The starting design was an antibody Fv set against a DUF503 domain-containing protein from Bacillales.

Target: MMASVRCELFIYEAQSLKDKRSVLQSVLRKVRQRCNVSAAETGYQQTWQRAELSLCAVAASKKSAEAELLRALAIIDQAEAAERTLTNWEWA

Starting design: VH: QVQLLESGAELARPGASVKLSCKASGYTFTSSIMQWVRQRPGQGLEWIGAIFPSNGDTRYSQKFKGKATLTADTSSSTASMQLSSLASEDSAVYYCARLRNIDSYWGQGTSVTVSS VL: DIQMTQSPSSLSASLGGKVTITCKANQDVHSLLAWYQHKPGKGPRLLIYYASTLASGISSRFSGSGSGRDYSFSISNLEPEDAATYYCLQTLSDTRTFGGGTKLEIK

Here is the predicted structure of the unmutated complex.
């Protein structure tokens, strides 16, 4: 069973693409270390204060895959430098 | 400490417009989304819309499209909401709020009274 | 916009008791749902986010559960200060939606 989510982040105070990438690398590292998900930046690559992240989880049940994605979103939402603004669930 | 200070009470006639303001302090104004919520007398909370102060992007509840217009002035750390074509059902307390997914901070509320 | 149907609209309960409030969404909100407490003269207070996670500083007497479209919120061991109006809020969409609210009276 697979689940996916696509979310937008607003990166506070980023003044360059380098600032944004530093924030995203920190967030993605924590997600990958603590969750069984595949995660990548998939949009707004040339924008300083916006990013789109796509995450996917595979588990024995749909409920378990969605729970893994919710745990990943919790890590993202605790980031001090960014705020998740829009969330789209694309697969079940 | 995050603080949101809203403008004072408004009294307006039907068909008029009012502009409510919300001054933020205790955080970087451009580092958060500002949201607006109202509560009519004896009714529940209604989400109106949100503004991204760093770029001016907005989101509106379908009910409030055409009624509310959200703006932000980053130089004064102030978000504003203009309510147009006021009617008696727009009489309410209006809150600005910083509603993150894991915490929230609210203004004290601004009373708007629409009477003929 | 996502619609949230909250029930009951009001209820009354005794000190030390337990109450349960429900919210139903018109689509799956994937546990991206919060519960708020609102007392007269104060701003709303976040109690629970992600359907079941207690917000910082919130008593474990408050609890939430549910998934998909159907969510529940409970208060155990009721205290006088629990008299308030409670709201669910879907946090999936960036056009947030509150439930209609539940007024709790403590008798």

All structures were modelled, and the effect of each change on binding was computed, not measured. Binder residues carry a VH or VL label and are numbered sequentially along each chain; unlabelled residues belong to the target.

VH covered a stretch of the target's strands and loops. VH Ser31 lay against Tyr12, VH Ile33 against Glu83 and VH Phe52 against Thr85, while VH Asp57 formed a salt bridge with Arg50. CDR-H3 reached the helical Asp77 and Gln78 and the backbone of Arg84. VL continued along the helical surface, with VL Tyr50 at Ala74 and Asp77, VL Leu32 on Leu70 and VL His30 at Glu66, and also met the strand residues Thr87 and Trp89. Each variant was built on, and compared with, the best design up to that point, called the template.

The first variant, VH Ile33→Arg/VH Asp57→Glu/VH Asn101→His/VL Tyr50→Gln, came out ahead in the prediction. VH Arg33 still packed against Glu83 but now also formed a salt bridge with it, along with hydrogen bonds to Tyr12 and Arg84. VH Glu57 preserved the pairing with Arg50, and VH His101 added packing on Arg84 to the contacts asparagine had made. VL Gln50 left Ala74 and Asp77 to lie against Leu70 and bond to its backbone. Giving the acidic Glu83 a positive partner plausibly helped, though no single change can take the credit. All four entered the template.

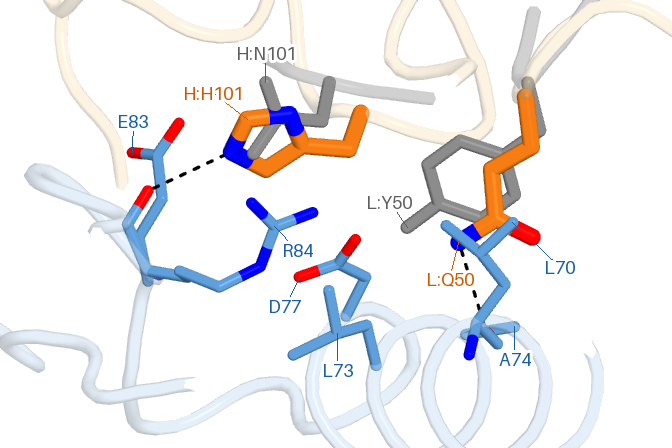
VL Tyr50→Gln and VH Asn101→His near Leu70, Asp77 and Arg84, with old side chains gray, new ones orange and target residues blue. Throughout, dashed lines are the polar contacts of just the one model drawn; the text follows the consensus of the predictions, so the two can differ.

With VH Ser32→Gly, in CDR-H1, predicted affinity rose. Both residues only grazed Tyr12, and VH Arg100 lost a hydrogen bond to the backbone of Ala82, so the contacts do not explain the gain. Glycine may let the loop adopt a shape that a side chain hinders. The change was carried forward.

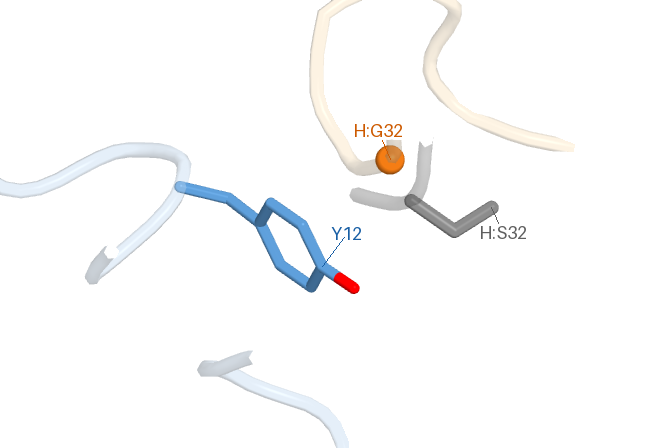
VH Ser32→Gly beside Tyr12.

VH Phe52→Asp, in CDR-H2, was predicted to weaken binding greatly. The phenyl ring had rested on both Phe10 and Thr85, whereas aspartate reached only Phe10, and VH His101 lost its bond to the Arg84 backbone. A carboxylate is costly to strip of water and was probably a poor substitute for a broad nonpolar face next to Phe10.

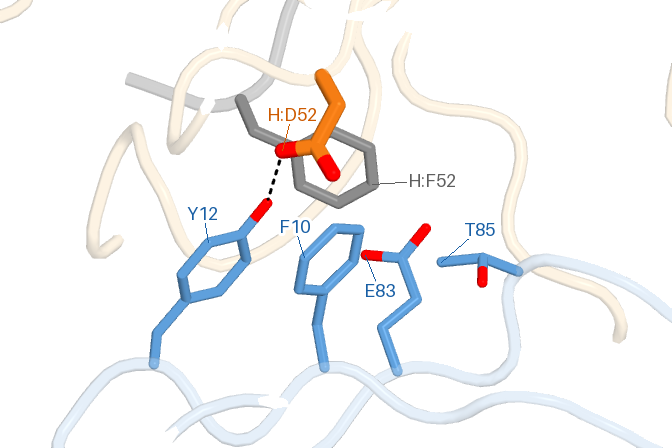
VH Phe52→Asp with Phe10, Tyr12, Glu83 and Thr85.

Computed binding went down for VH Ser31→Arg/VH Arg100→Ile/VL Ser31→Asn/VL Leu32→Phe. VH Arg31 gained a salt bridge to Glu13, VL Asn31 stayed on Leu70, and VL Phe32 spread from Leu70 onto Leu73 and Arg84. Against this, VH Ile100 had no lasting contact where arginine had hydrogen-bonded to Tyr12, VH His101 stopped packing on Arg84, and VL Asp94 came near the like-charged Glu83. The cause cannot be assigned to one change, but a new salt bridge and wider packing did not make up for it.

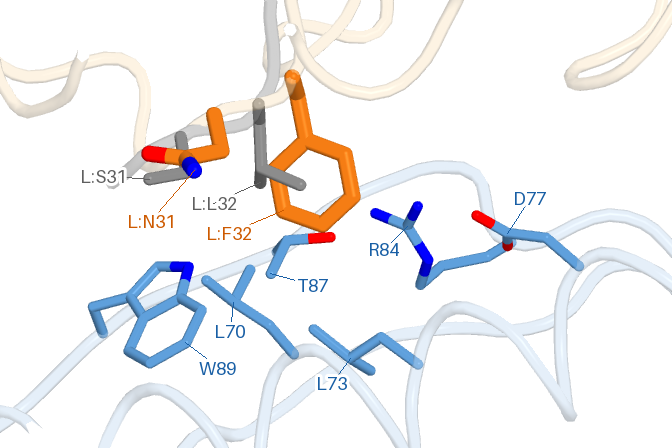
VL Leu32→Phe and VL Ser31→Asn near Leu70, Leu73 and Arg84.

The single change VH Arg100→Tyr, in CDR-H3, came out behind in the prediction. Tyrosine gave up the hydrogen bond to Tyr12, yet it packed against Asp77 and Glu83 and bonded to the backbones of Ala82 and Arg84. These added contacts would not suggest a loss. One reading is that a positive charge near two target carboxylates was worth more than the ring's closer fit.

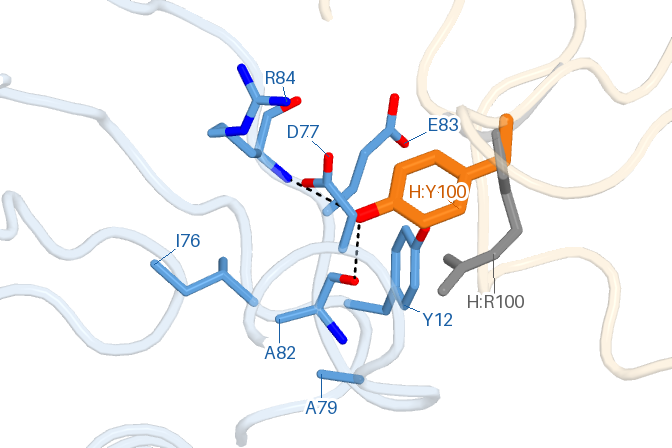
VH Arg100→Tyr among Tyr12, Asp77, Ala82, Glu83 and Arg84.

Predicted affinity decreased with VL Leu32→Tyr, in CDR-L1. Leucine had touched only Leu70, while tyrosine also reached Leu73, Arg84 and Thr87 and hydrogen-bonded to Arg84. As in the variant with phenylalanine here, VH His101 lost its packing on Arg84. An aromatic ring at this position may compete with CDR-H3 for the same target side chain.

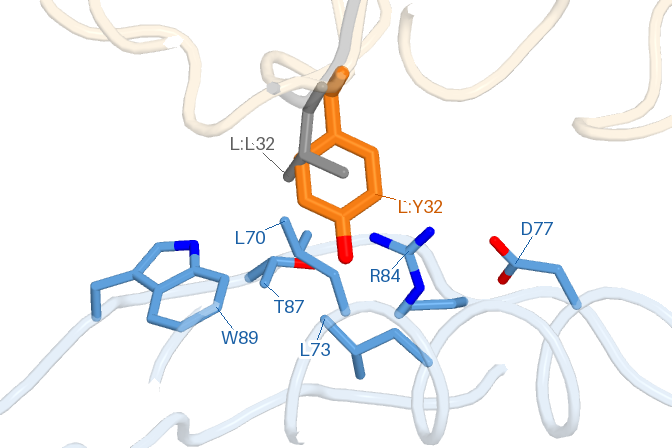
VL Leu32→Tyr with Leu70, Leu73, Arg84 and Thr87.

VL His30→Met, in the same loop, left predicted affinity essentially unchanged. Histidine had hydrogen-bonded to Glu66 and packed against Glu66, Trp89 and Trp91, and methionine kept only Trp89. The polar contact may have been worth little, or a flexible thioether against the indole may have compensated for it. The template retained histidine.

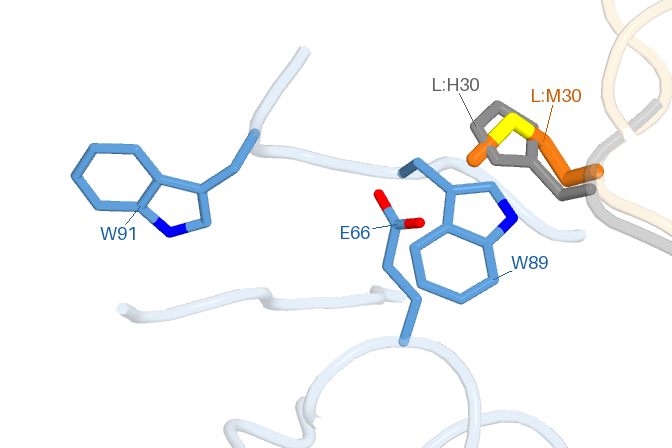
VL His30→Met near Glu66, Trp89 and Trp91.

After VH Gly32→Tyr, computed binding went down sharply. The ring packed against Tyr12, which glycine had only brushed, but contacts shifted well beyond CDR-H1. VH His101 let go of Arg84 and bonded to the Asp77 backbone, VL Leu32 met Arg84, and VL Tyr49 bonded to Gln78. Bulk at this position seems to have been accommodated at the expense of the surrounding fit.

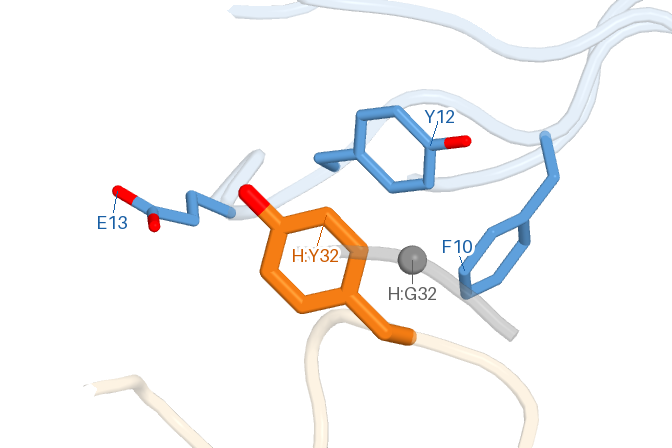
VH Gly32→Tyr beside Phe10, Tyr12 and Glu13.

VL Leu92→Phe, in CDR-L3, came out far behind in the prediction. Leucine had made only glancing contact with Thr87 and Trp89. The variant could not be placed reliably on the target, so no new contacts can be described. Possibly the rigid ring needed more room than the site offered.

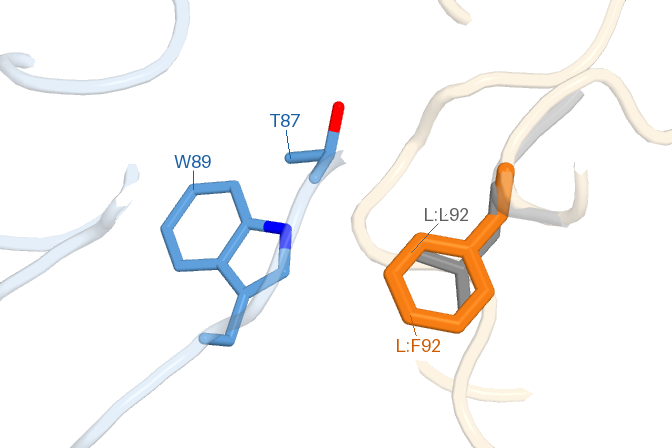
VL Leu92→Phe near Thr87 and Trp89, with the variant laid onto the template's pose.

For VH Arg100→Leu, predicted affinity fell. Leucine packed on Tyr12 and Glu83 in place of arginine's hydrogen bond to Tyr12, and the binder shifted on the target. VH Phe52 and VH Glu57 picked up Leu86 and VH Arg33 bonded to the Arg84 backbone, while VH His101 lost Arg84 and VL His30 lost Trp89. Together with the tyrosine result, this suggests that neutral packing could not replace arginine on an acidic patch.

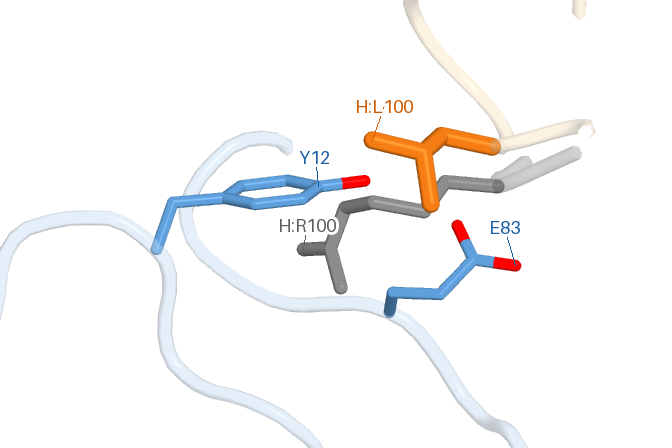
VH Arg100→Leu with Tyr12 and Glu83, the template laid onto the variant's pose.

VL Leu32→Asp was predicted to strengthen binding. The position exchanged its nonpolar contact with Leu70 for a salt bridge to Arg84. VH His101 lost its hydrogen bond to that residue's backbone but kept the packing that had vanished in the aromatic variants. A short acid could apparently engage the arginine without displacing its neighbour. Aspartate joined the template.

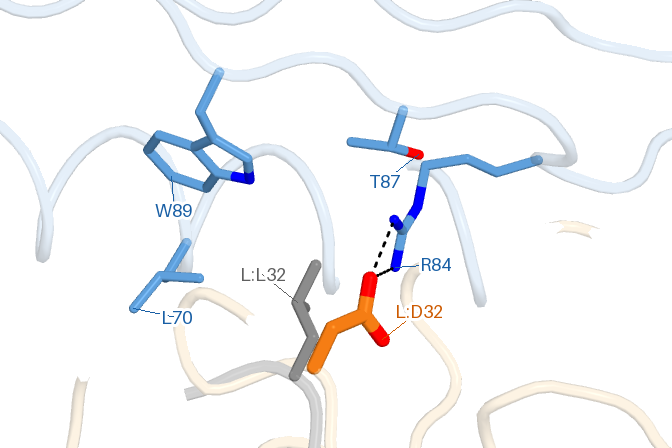
VL Leu32→Asp with Leu70, Arg84, Thr87 and Trp89.

The reversion VH Gly32→Ser made predicted affinity decrease. Serine again scarcely reached Tyr12, and the adjacent VH Ser31 lost a hydrogen bond to Glu13. Glycine had now been favored over serine in two backgrounds, which supports an effect on loop shape more than on direct contact.

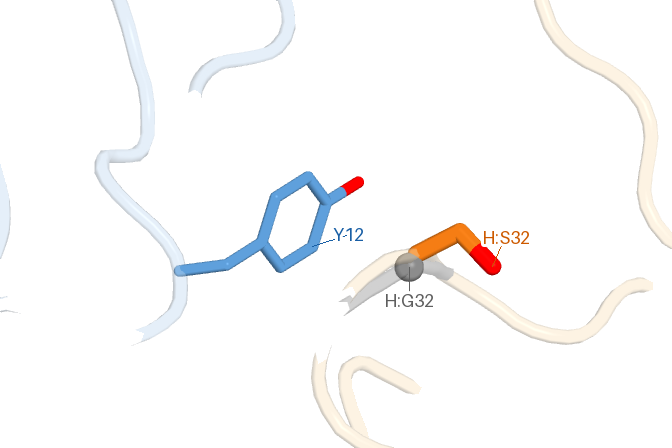
VH Gly32→Ser beside Tyr12.

With VH Phe52→Val, computed binding went down. In this template the ring lay against Phe10 and Tyr12, and valine held only Phe10. VH Asn55 also came away from Phe10, and VH Ser31 lost its bond to Glu13. Nonpolar character alone was evidently not enough, and the site probably needed the reach of the ring.

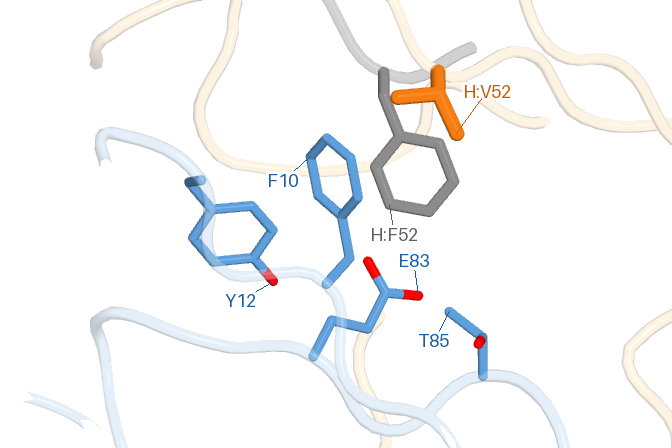
VH Phe52→Val with Phe10, Tyr12, Glu83 and Thr85.

Predicted affinity fell steeply for VH Ser31→Leu/VH Gly32→Asn/VL Asp32→Phe/VL Asp94→Leu. In the template, VH Ser31 had touched Tyr12 and bonded to Glu13, VL Asp32 had paired with Arg84, and VL Asp94 had rested on Thr85. The variant gave no trustworthy binding geometry to compare. It removed two residues that had each helped individually, VH Gly32 and VL Asp32, but their share of the loss is unknown.

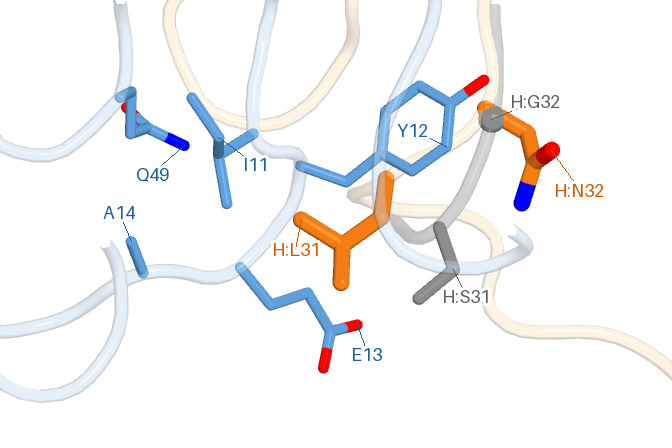
VH Ser31→Leu and VH Gly32→Asn near Tyr12, Glu13 and Gln49, with the variant laid onto the template's pose.

VL Leu92→Tyr was predicted to weaken binding. Leucine had been packed against Thr87, whereas tyrosine lay against Trp89, and across the interface VH Ser31 lost its bond to Glu13. Both aromatic replacements had now fared worse than leucine, suggesting that a smaller aliphatic side chain sits better on this strand.

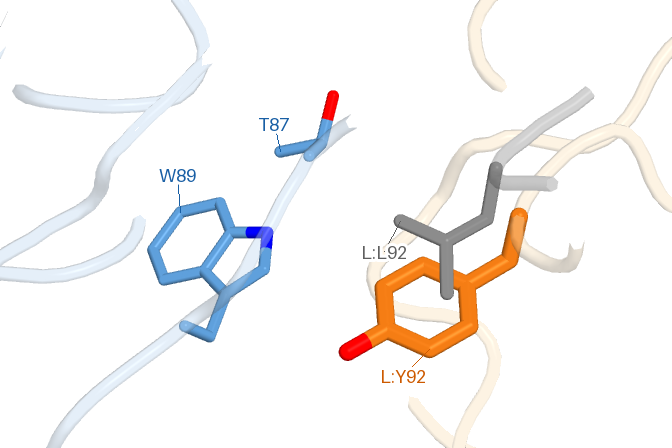
VL Leu92→Tyr near Thr87 and Trp89.

VL Asp32→Glu came out behind in the prediction. The salt bridge to Arg84 survived, but VH Thr30 and VH Ser31 both lost hydrogen bonds to Glu13, and VH Arg33 no longer packed on Glu83. Since the charge was the same, length is the likely cause: fitting an extra methylene into the bridge may have nudged VH off its contacts.

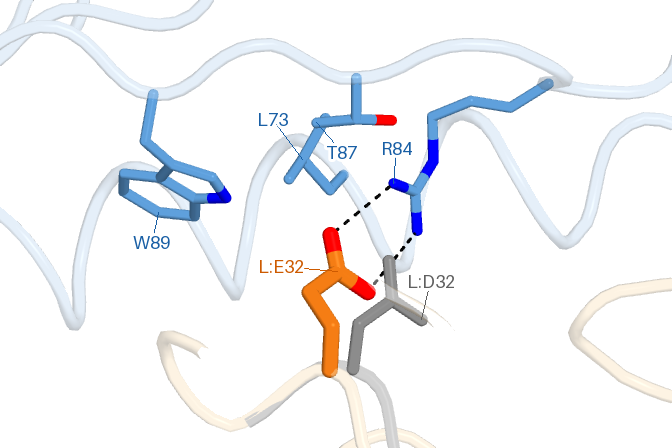
VL Asp32→Glu with Leu73, Arg84, Thr87 and Trp89.

Predicted affinity increased with VL Thr95→Leu, in CDR-L3. Neither residue made persistent contact with the target, and the only other difference was that VL His30 stopped touching Trp91. The contacts leave the gain unexplained, although leucine might support the loop from within the antibody. It was taken into the template.

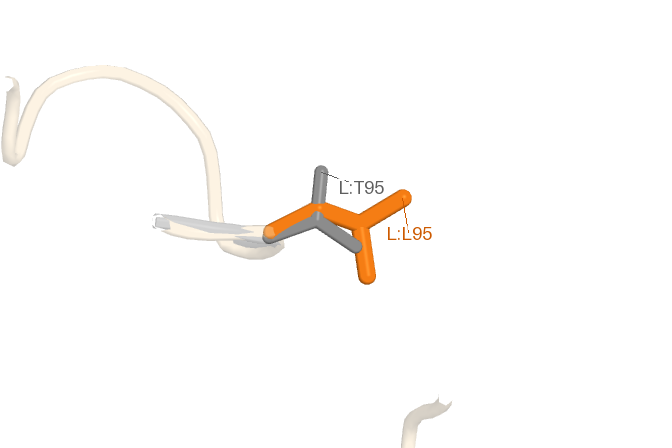
VL Thr95→Leu, with no target residue near enough to be drawn.

For VH Thr28→Ser/VH Gly32→Phe/VH Ser54→Gln/VL Gln50→His, computed binding went down by a wide margin. VH Ser28 gained a hydrogen bond to Glu13 and VH Phe32 packed on Tyr12, while VH Thr30 lost its packing on Glu13. VH Gln54 lay against Phe10, giving up serine's bonds to Gln49 and the Tyr12 backbone. VL His50 engaged Ala74 and Asp77 instead of Leu70. The result resembles that of VH Gly32→Tyr, which makes the new phenyl ring a suspect, though it was not tested alone.

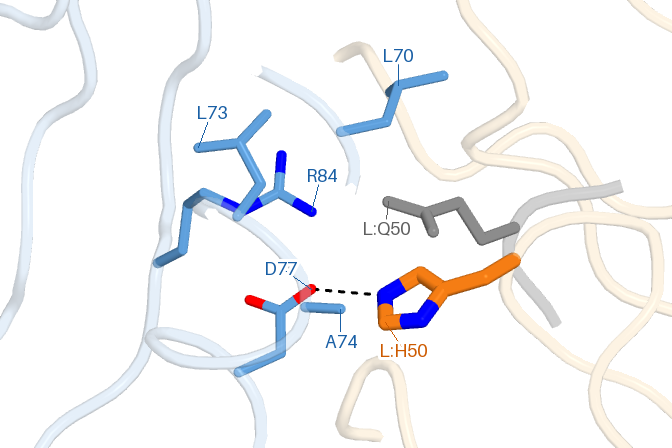
VL Gln50→His near Leu70, Ala74 and Asp77.

The best design overall was the template carrying VH Ser32→Gly/VH Ile33→Arg/VH Asp57→Glu/VH Asn101→His/VL Leu32→Asp/VL Tyr50→Gln/VL Thr95→Leu. It came out far ahead of the starting design in the prediction, and its interface was modelled with confidence.

Final design: VH: QVQLLESGAELARPGASVKLSCKASGYTFTSGRMQWVRQRPGQGLEWIGAIFPSNGETRYSQKFKGKATLTADTSSSTASMQLSSLASEDSAVYYCARLRHIDSYWGQGTSVTVSS VL: DIQMTQSPSSLSASLGGKVTITCKANQDVHSDLAWYQHKPGKGPRLLIYQASTLASGISSRFSGSGSGRDYSFSISNLEPEDAATYYCLQTLSDLRTFGGGTKLEIK

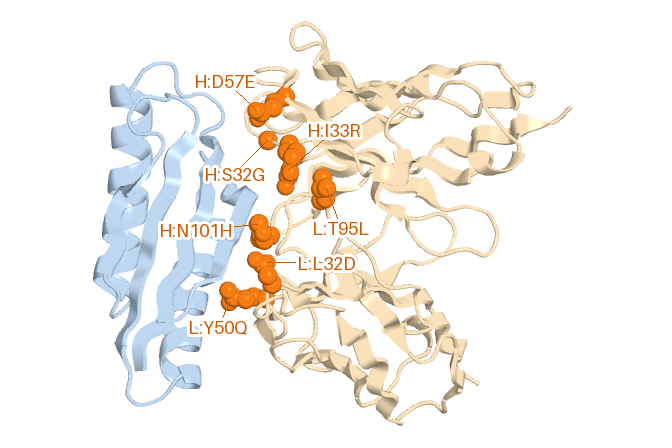
The whole final complex, with the target pale blue, the binder pale orange and the side chains that differ from the start as orange spheres.

Against this target, the predictions favor a binder that matches the charges on the strands: VH Arg33 with Glu83, VH Glu57 with Arg50, and VL Asp32 with Arg84. Only the last was tested in isolation, and there the shorter acid was preferred. They also favor arginine at VH 100, near Asp77, and a large aromatic side chain at VH 52, against Phe10 and Tyr12. Around these, small polar residues at VH 30, 31 and 54 bond to the loops bearing Tyr12, Glu13 and Gln49, VH His101 and VH Ile102 cover Asp77, and VL Gln50 holds Leu70. Glycine at VH 32 and leucine at VL 95 are favored despite little or no contact with the target.

The predictions argue against adding a side chain at VH 32, shrinking VH 52, replacing the charge at VH 100 with neutral bulk, or placing aromatic rings at VL 32 or VL 92. Several variants gained contacts yet lost predicted affinity, so on this surface suitable charge and size appear to matter more than extra packing.